# Nanobody mutations against a Nudix hydrolase domain-containing protein

The target is a Nudix hydrolase domain-containing protein from the Terrabacteria group.

Target sequence: MKLLQEIKNYQPCNQQEACDRARMLDYMAHHPDYLSRENQTAHFSASIWTINKARTKTLMVYHNIYDSWSWIGGHADGIEDLRAVALRELQEETGVRHAVLVRPDIFSLEILTVDGHIKNGNYVSSHLHMNVTYLAEADENEALLVNENENQAVQWWSFEDALKVPKEPWFVTWIYKKLIEKVLVDKVQAQK

Starting nanobody, numbered sequentially along the chain: QVQLQESGGGLVQAGGSLRLSCAASGITISKKSMAWYRQTPGKQRERIAIIFPNGSTIYVDSVKGRFTISRDDAKNTMYLQMNSLIPEDTAVYYCNLRRNTRGIIEDFWGRGTQVTVSS

The two are predicted to dock like this:
């Protein structure tokens, strides 16, 4: 299924998602390079909210550049299959090899700001990530590996602690709380 | 110049305790990640405990429950409280401090302090 159609079919859960979905659709209609970092203004990324089987914990990384606990994700870099991007980033950043998507469709979407920073000796201007997030399940007892080029640590956090350990209040308020609430609602619905 | 100086190592009998200190100069430790590493001869240096700017901590399984990392920003010093020591804890212990300046990552290391646990 093409990314454009997936975003069109996505049902926003709140005003943030409704606004950001509309912005993504408009941007995609006018900027054919939306998957590529050659677009220095805005481009797509994929994230993966990874939970344990009991749906009580999430996997996070302590990111070197952001200096904070954060979810896992990366750039599309011309790849339209953002599920594949998200799963690849999970494996590369944490060593998790046996994660499965809880479902194939987009779990959340959000436009993220990226401050100007230094990467590999070069200044990268401030820009936007048009981010889609997928929901994956993994075994919390699977061995974890730290990609030290990107991160200082990888750890499972309880949902309660996942809201306390990040340094960035905006992500907690608008992203992580949303993701946790959606997981818990999804769990109740699946049990019925 | 940034310097990290470990102290508190030495010889201790199994079951005993030691407290390591890492005093920093030329840099403030506030808002920076700091860690303890250890190295035995013929093995690679292993990170055993880390404390992040937000105060969260992580330990490797072999020391969890026995070792406690902490920091005192006013004294510009990090600590490692080591309880219930076993001979396998014998190693040179190193202090690490990471400075992150808008994406520029710098790691600073101490010279190390020997801990020897006798059976």
């Amino acid at each position: 299924m093409k990314l454009l159609q997936e975003i069109k079919n996505y049902q926003p859960c709140n005003q943030q998602e409704a606004c950001d979905r509309a912005r993504m659709l408009d941007y995609m209609a006018h900027h054919p390079d939306y998957l590529s970092r050659e677009n220095q203004t805005a481009h797509f990324s994929a994230s993966i909210w990874t939970i344990n089987k009991a749906r009580t914990k999430t996997l996070m990384v302590y990111h070197n550049i952001y200096d904070s606990w954060s979810w896992i994700g990366g750039h599309a870099d011309g790849i339209e299959d953002l599920r594949a991007v998200a799963l690849r980033e999970l494996q590369e950043e944490t060593g998790v090899r046996h994660a499965v998507l809880v479902r194939p469709d987009i779990f959340s979407l959000e436009i993220l700001t990226v401050d100007g920073h230094i990467k590999n000796g070069n200044y990268v201007s401030s820009h936007l990530h048009m981010n889609v997030t997928y929901l994956a399940e993994a075994d919390e007892n699977e061995a974890l590996l730290v990609n030290e080029n990107e991160n200082q640590a990888v750890q499972w956090w309880s949902f309660e602690d996942a809201l306390k350990v990040p340094k960035e209040p905006w992500f907690v308020t608008w992203i992580y709380k949303k993701l946790i609430e959606k997981v818990l609602v999804d769990k109740v619905q699946a049990q019925k | 110049q940034v310097q990290l100086q470990e102290s508190g190592g030495g010889l201790v009998q199994a079951g005993g305790s030691l407290r390591l200190s890492c005093a920093a100069s030329g840099i403030t430790i506030s808002k920076k990640s700091m860690a303890w590493y250890r190295q035995t001869p013929g093995k690679q240096r292993e990170r055993i405990a880390i404390i992040f700017p937000n105060g969260s901590t992580i330990y490797v399984d072999s020391v969890k429950g026995r070792f406690t990392i902490s920091r005192d920003d006013a004294k510009n010093t990090m600590y490692l409280q080591m309880n219930s020591l076993i001979p396998e804890d014998t190693a040179v212990y190193y202090c690490n401090l990471r400075r992150n300046t808008r994406g520029i990552i710098e790691d600073f290391w101490g010279r190390g302090t020997q801990v020897t646990v006798s059976s």

All structures and binding outcomes here are computed by a model, not measured in an experiment.

## Step 1: F52G + S56G + I58K + G103L

Predicted affinity drops sharply with F52G + S56G + I58K + G103L, so the starting design remains the reference. In its CDR2, Phe52 packs against the target's Tyr62, Trp69, Gln152 and Ala153, Ser56 hydrogen-bonds to Trp69, and Ile58 lies against Trp69 and Gln155. The variant has no reliable pose, plausibly because this largely aromatic patch loses its partners.

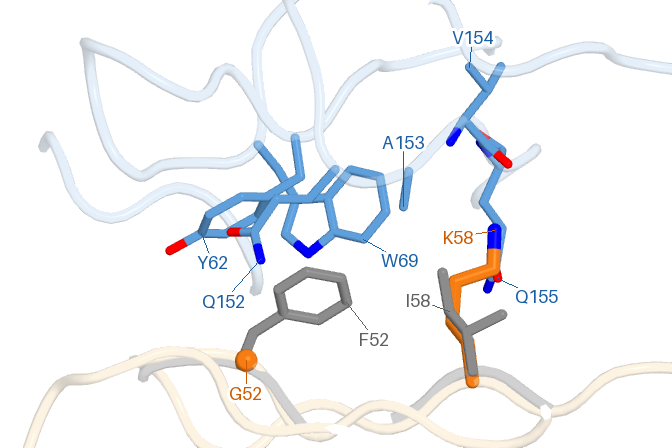
I58K and F52G overlaid on the reference pose near target Tyr62, Trp69 and Gln155, with old side chains gray, new ones orange and target residues blue. Only one of the repeated predictions is pictured each time, with dashes for its possible hydrogen bonds; the text counts only contacts that most of the models share.

## Step 2: R98E + I105Y

R98E + I105Y gives a large predicted loss. In the reference's CDR3, Arg98 hydrogen-bonds to target Asn64 and packs on Gln152, while Ile105 grazes Asn64. Either the charge reversal or the bulky tyrosine could be responsible, but the model cannot place this variant confidently.

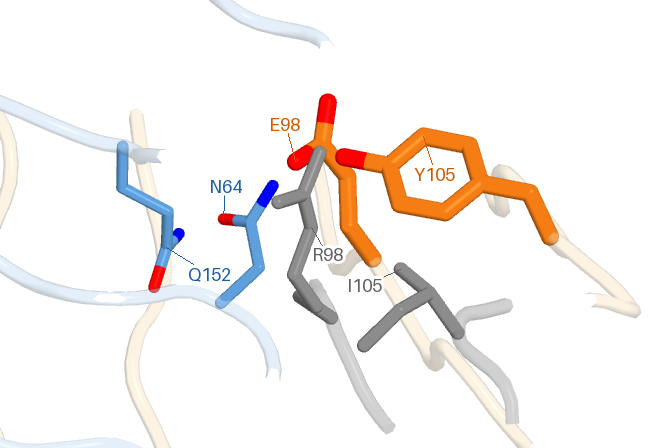
R98E and I105Y overlaid on the reference pose beside target Asn64 and Gln152.

## Step 3: I50M + P53R + N54G + I104V

With I50M + P53R + N54G + I104V, predicted affinity increases, and this becomes the reference. The binder's Pro53 only brushed target Asp67, whereas Arg53 packs against it, forms a salt bridge and hydrogen-bonds to its backbone. That may outweigh losing Asn54's bond to the target's Val165 backbone and several contacts with Gln152, although no mutation is isolated. Val104 packs on target Ile118 as isoleucine did.

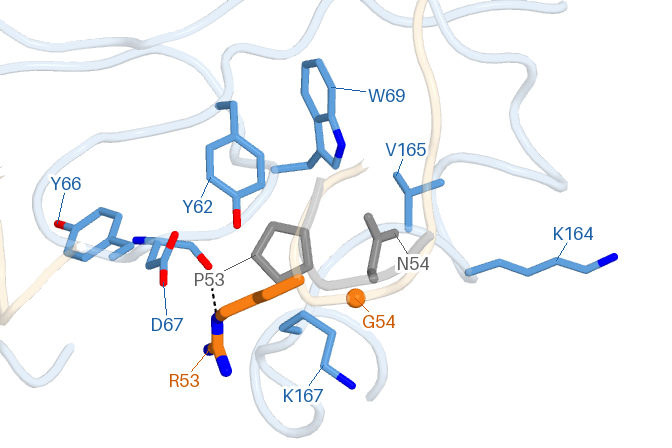
P53R and N54G near target Asp67, Val165 and Lys167.

## Step 4: S56N + V104G

Predicted binding is greatly reduced by S56N + V104G. The binder's Ser56 bonded to target Trp69 and nestled against Trp157 and Val165, while Val104 covered target Ile118. Asparagine may fit the serine's space poorly, and glycine has no side chain to pack with. No dependable pose emerges.

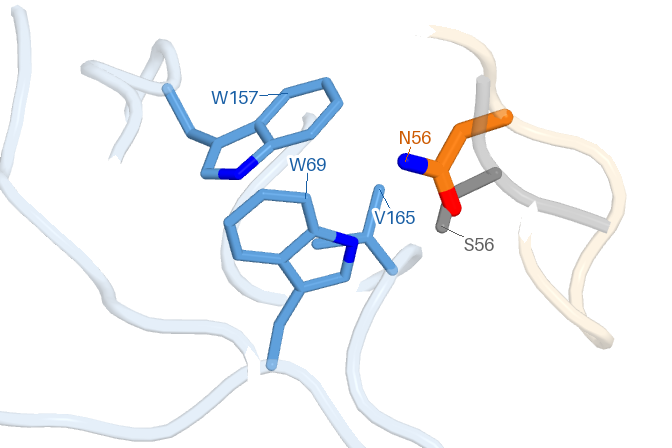
S56N among target Trp69, Trp157 and Val165.

## Step 5: S33D + I58T

S33D + I58T leaves predicted affinity much lower. In CDR1, Asp33 gains hydrogen bonds to target Tyr62 and Gln152, but brings a negative charge close to target Asp67. Thr58 bonds to target Gln155 while giving up isoleucine's packing there and on Trp69 and Trp157. The new bonds probably cannot offset the repulsion, the lost hydrophobic cover, or both.

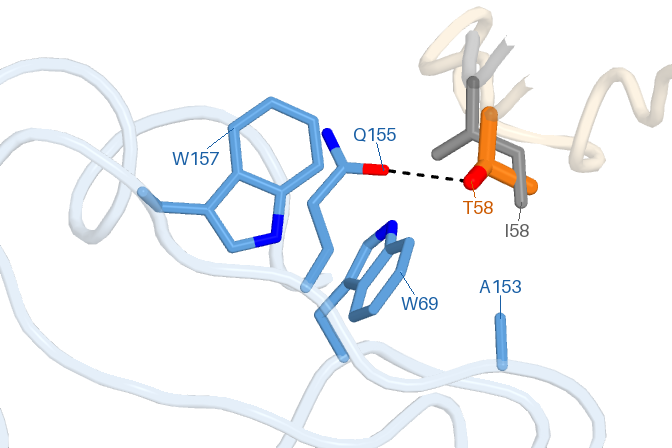
I58T beside target Trp69, Gln155 and Trp157.

## Step 6: S33Y + F52R + G54S + R102I

A large predicted loss follows S33Y + F52R + G54S + R102I, and the pose becomes uncertain. Arginine puts a charge where the binder's Phe52 lay against target Tyr62 and Trp69. Isoleucine cannot reproduce Arg102's side-chain bond to the target's Gly116 backbone. Any of the four changes could contribute.

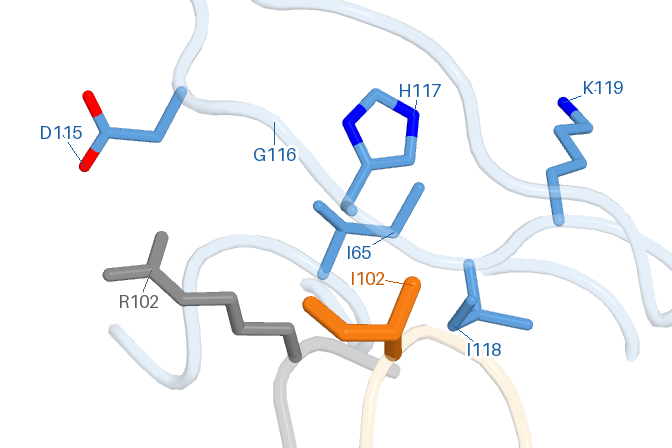
R102I overlaid on the reference pose near target Ile65, Gly116 and Ile118.

## Step 7: F52P + G54N + S56T + R98V

For F52P + G54N + S56T + R98V, predicted affinity decreases steeply. The binder loses the Phe52 ring and the Arg98 side chain that bonded to target Gln152. Threonine keeps a hydroxyl at position 56 but adds a methyl near target Trp69. Without a trustworthy pose, these effects cannot be separated.

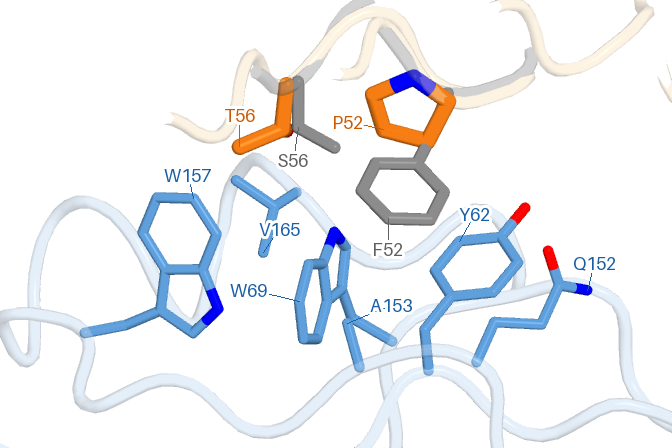
F52P and S56T overlaid on the reference pose near target Tyr62, Trp69 and Trp157.

## Step 8: S33H + R53I + G54P + R98N

S33H + R53I + G54P + R98N also lowers predicted affinity greatly. Isoleucine cannot make Arg53's polar contacts with target Asp67, proline may constrain the CDR2 turn, and asparagine has less reach than Arg98 toward target Gln152. The model finds no convincing placement.

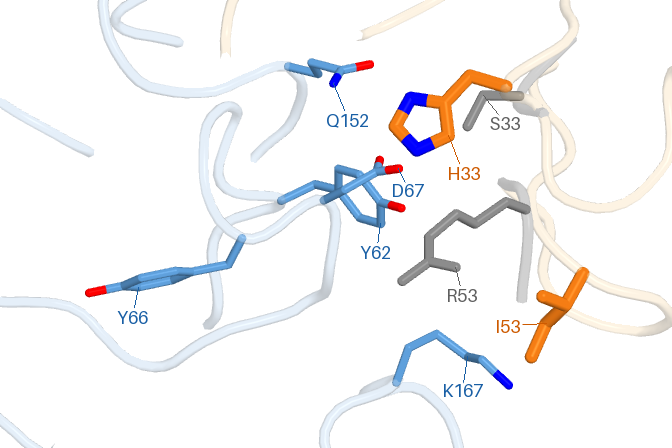
R53I and S33H overlaid on the reference pose near target Tyr62, Asp67 and Gln152.

## Step 9: R53A + S56Q + G103T + I105L

Predicted binding is far weaker with R53A + S56Q + G103T + I105L. Alanine removes the binder side chain engaging target Asp67, glutamine lengthens the one at Trp69, and leucine reshapes the one packed on Asn64 and Gln152. The pose is too uncertain to show which matters most.

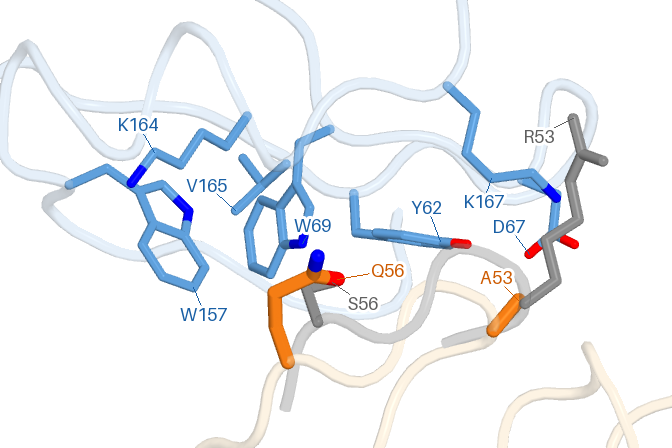
S56Q and R53A near target Asp67, Trp69 and Val165.

## Step 10: I29V + G55D

I29V + G55D brings a predicted gain and is carried forward as the reference. Neither position touches the target consistently, before or after. Elsewhere, the binder's Ser33 regains its bond to target Gln152 as Arg98 loses its own, and Phe52 packs on target Ala153. The contacts offer no direct explanation, though the loops may settle differently.

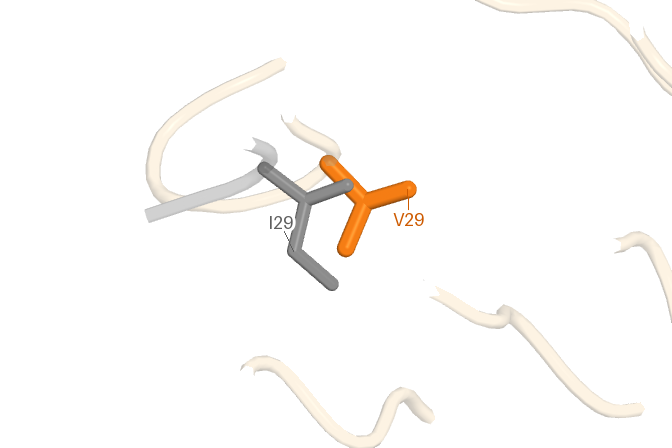
I29V, with no target residue close enough to be drawn.

## Step 11: R53E + R98P

Predicted affinity falls a long way with R53E + R98P. The binder's Glu53 forms a salt bridge with target Lys167, but replaces attraction to Asp67 with a like charge. Arg98 was only brushing target Gln152, yet proline may distort CDR3: Asn100 and Ile105 lose their hold on target Asn64, and new salt bridges to Glu148 and Asp67 apparently fail to compensate.

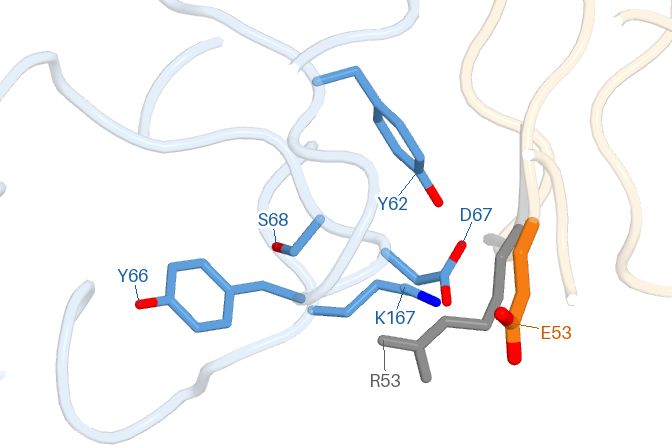
R53E near target Asp67 and Lys167.

## Step 12: R53N + E106T

Predicted binding is improved by R53N + E106T, making this the reference. The binder's Asn53 hydrogen-bonds to target Asp67 and still packs on Lys167, so the salt bridge appears dispensable. A neutral, polar side chain may suit a spot flanked by opposite charges. Position 106 makes no steady contact either way, but could contribute indirectly.

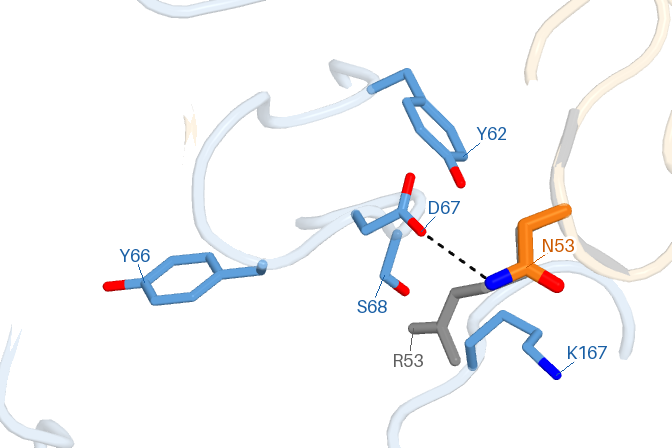
R53N near target Asp67 and Lys167.

## Step 13: F52L + S56G + T57S + I105S

F52L + S56G + T57S + I105S produces a large predicted loss, with no reliable pose. Leucine is hydrophobic but lacks Phe52's flat face for target Tyr62 and Trp69. Glycine removes the hydroxyl that bonded to Trp69, and serine offers less surface than Ile105 to target Asn64 and Gln152.

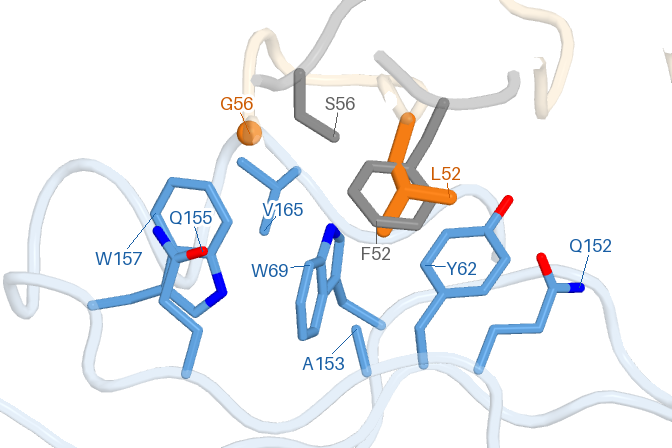
F52L and S56G overlaid on the reference pose near target Tyr62, Trp69 and Val165.

## Step 14: F52M + R102I + G103H + I105Q

With F52M + R102I + G103H + I105Q, predicted affinity is much lower and the placement is again uncertain. The binder's Arg102 and Gly103 made only glancing contacts. Losing the packing of Phe52 or Ile105 seems the likelier cause, although histidine could also crowd target Asn64 and Ile65.

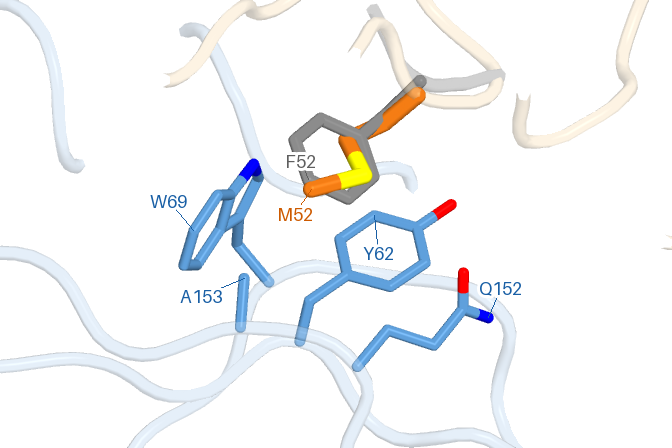
F52M overlaid on the reference pose near target Tyr62, Trp69 and Ala153.

## Step 15: S33T + S56Q

Predicted affinity decreases with S33T + S56Q, so the reference stays. The binder's Thr33 keeps the bond to target Gln152 and adds packing. Gln56 packs on target Trp69 and bonds to the Val165 backbone, but loses serine's bond to Trp69. That lost bond may be the cost, though the threonine is not ruled out.

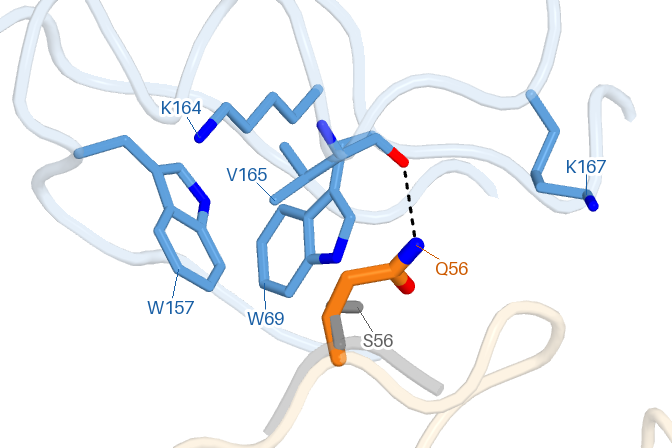
S56Q near target Trp69, Trp157 and Val165.

## What this target wants

The best design comes from step 12 and carries I29V + I50M + P53N + N54G + G55D + I104V + E106T. Its modelled interface is confident, and its predicted affinity is far higher than the starting design's.

Final sequence: QVQLQESGGGLVQAGGSLRLSCAASGITVSKKSMAWYRQTPGKQRERIAMIFNGDSTIYVDSVKGRFTISRDDAKNTMYLQMNSLIPEDTAVYYCNLRRNTRGVITDFWGRGTQVTVSS

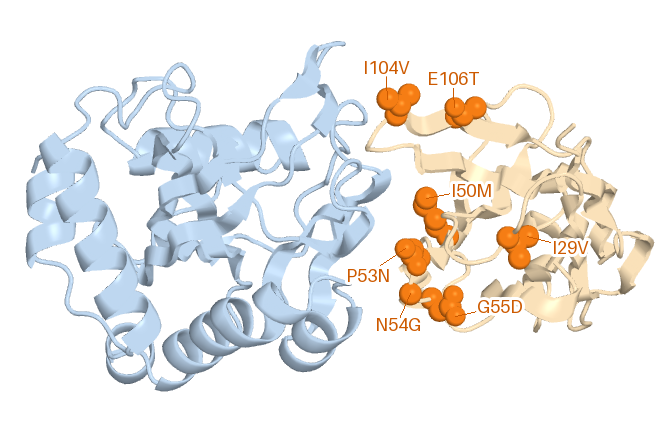
The final complex, with the target pale blue, the binder pale orange and side chains that differ from the start as orange spheres.

The predictions favor a CDR2 built around target Trp69: aromatic Phe52 against it and Tyr62, small Ser56 hydrogen-bonding to it, and hydrophobic Ile58 covering it along with Gln155 and Trp157. At binder position 53, they favor a hydrogen-bond donor for target Asp67, with neutral asparagine in the best design.

Target Gln152 takes hydrogen bonds from the binder's Ser33 and framework Arg47, and packing from Met50 and Ile105. Ile105 also rests on target Asn64, whose backbone bonds to the binder's Asn100.

The predictions argue against acidic residues at binder positions 33 and 53, near target Asp67, and against replacing Phe52, Ser56, Ile58, Arg98 or Ile105. Every variant that did so has lower predicted affinity, though each carried other mutations, so these preferences remain inferences.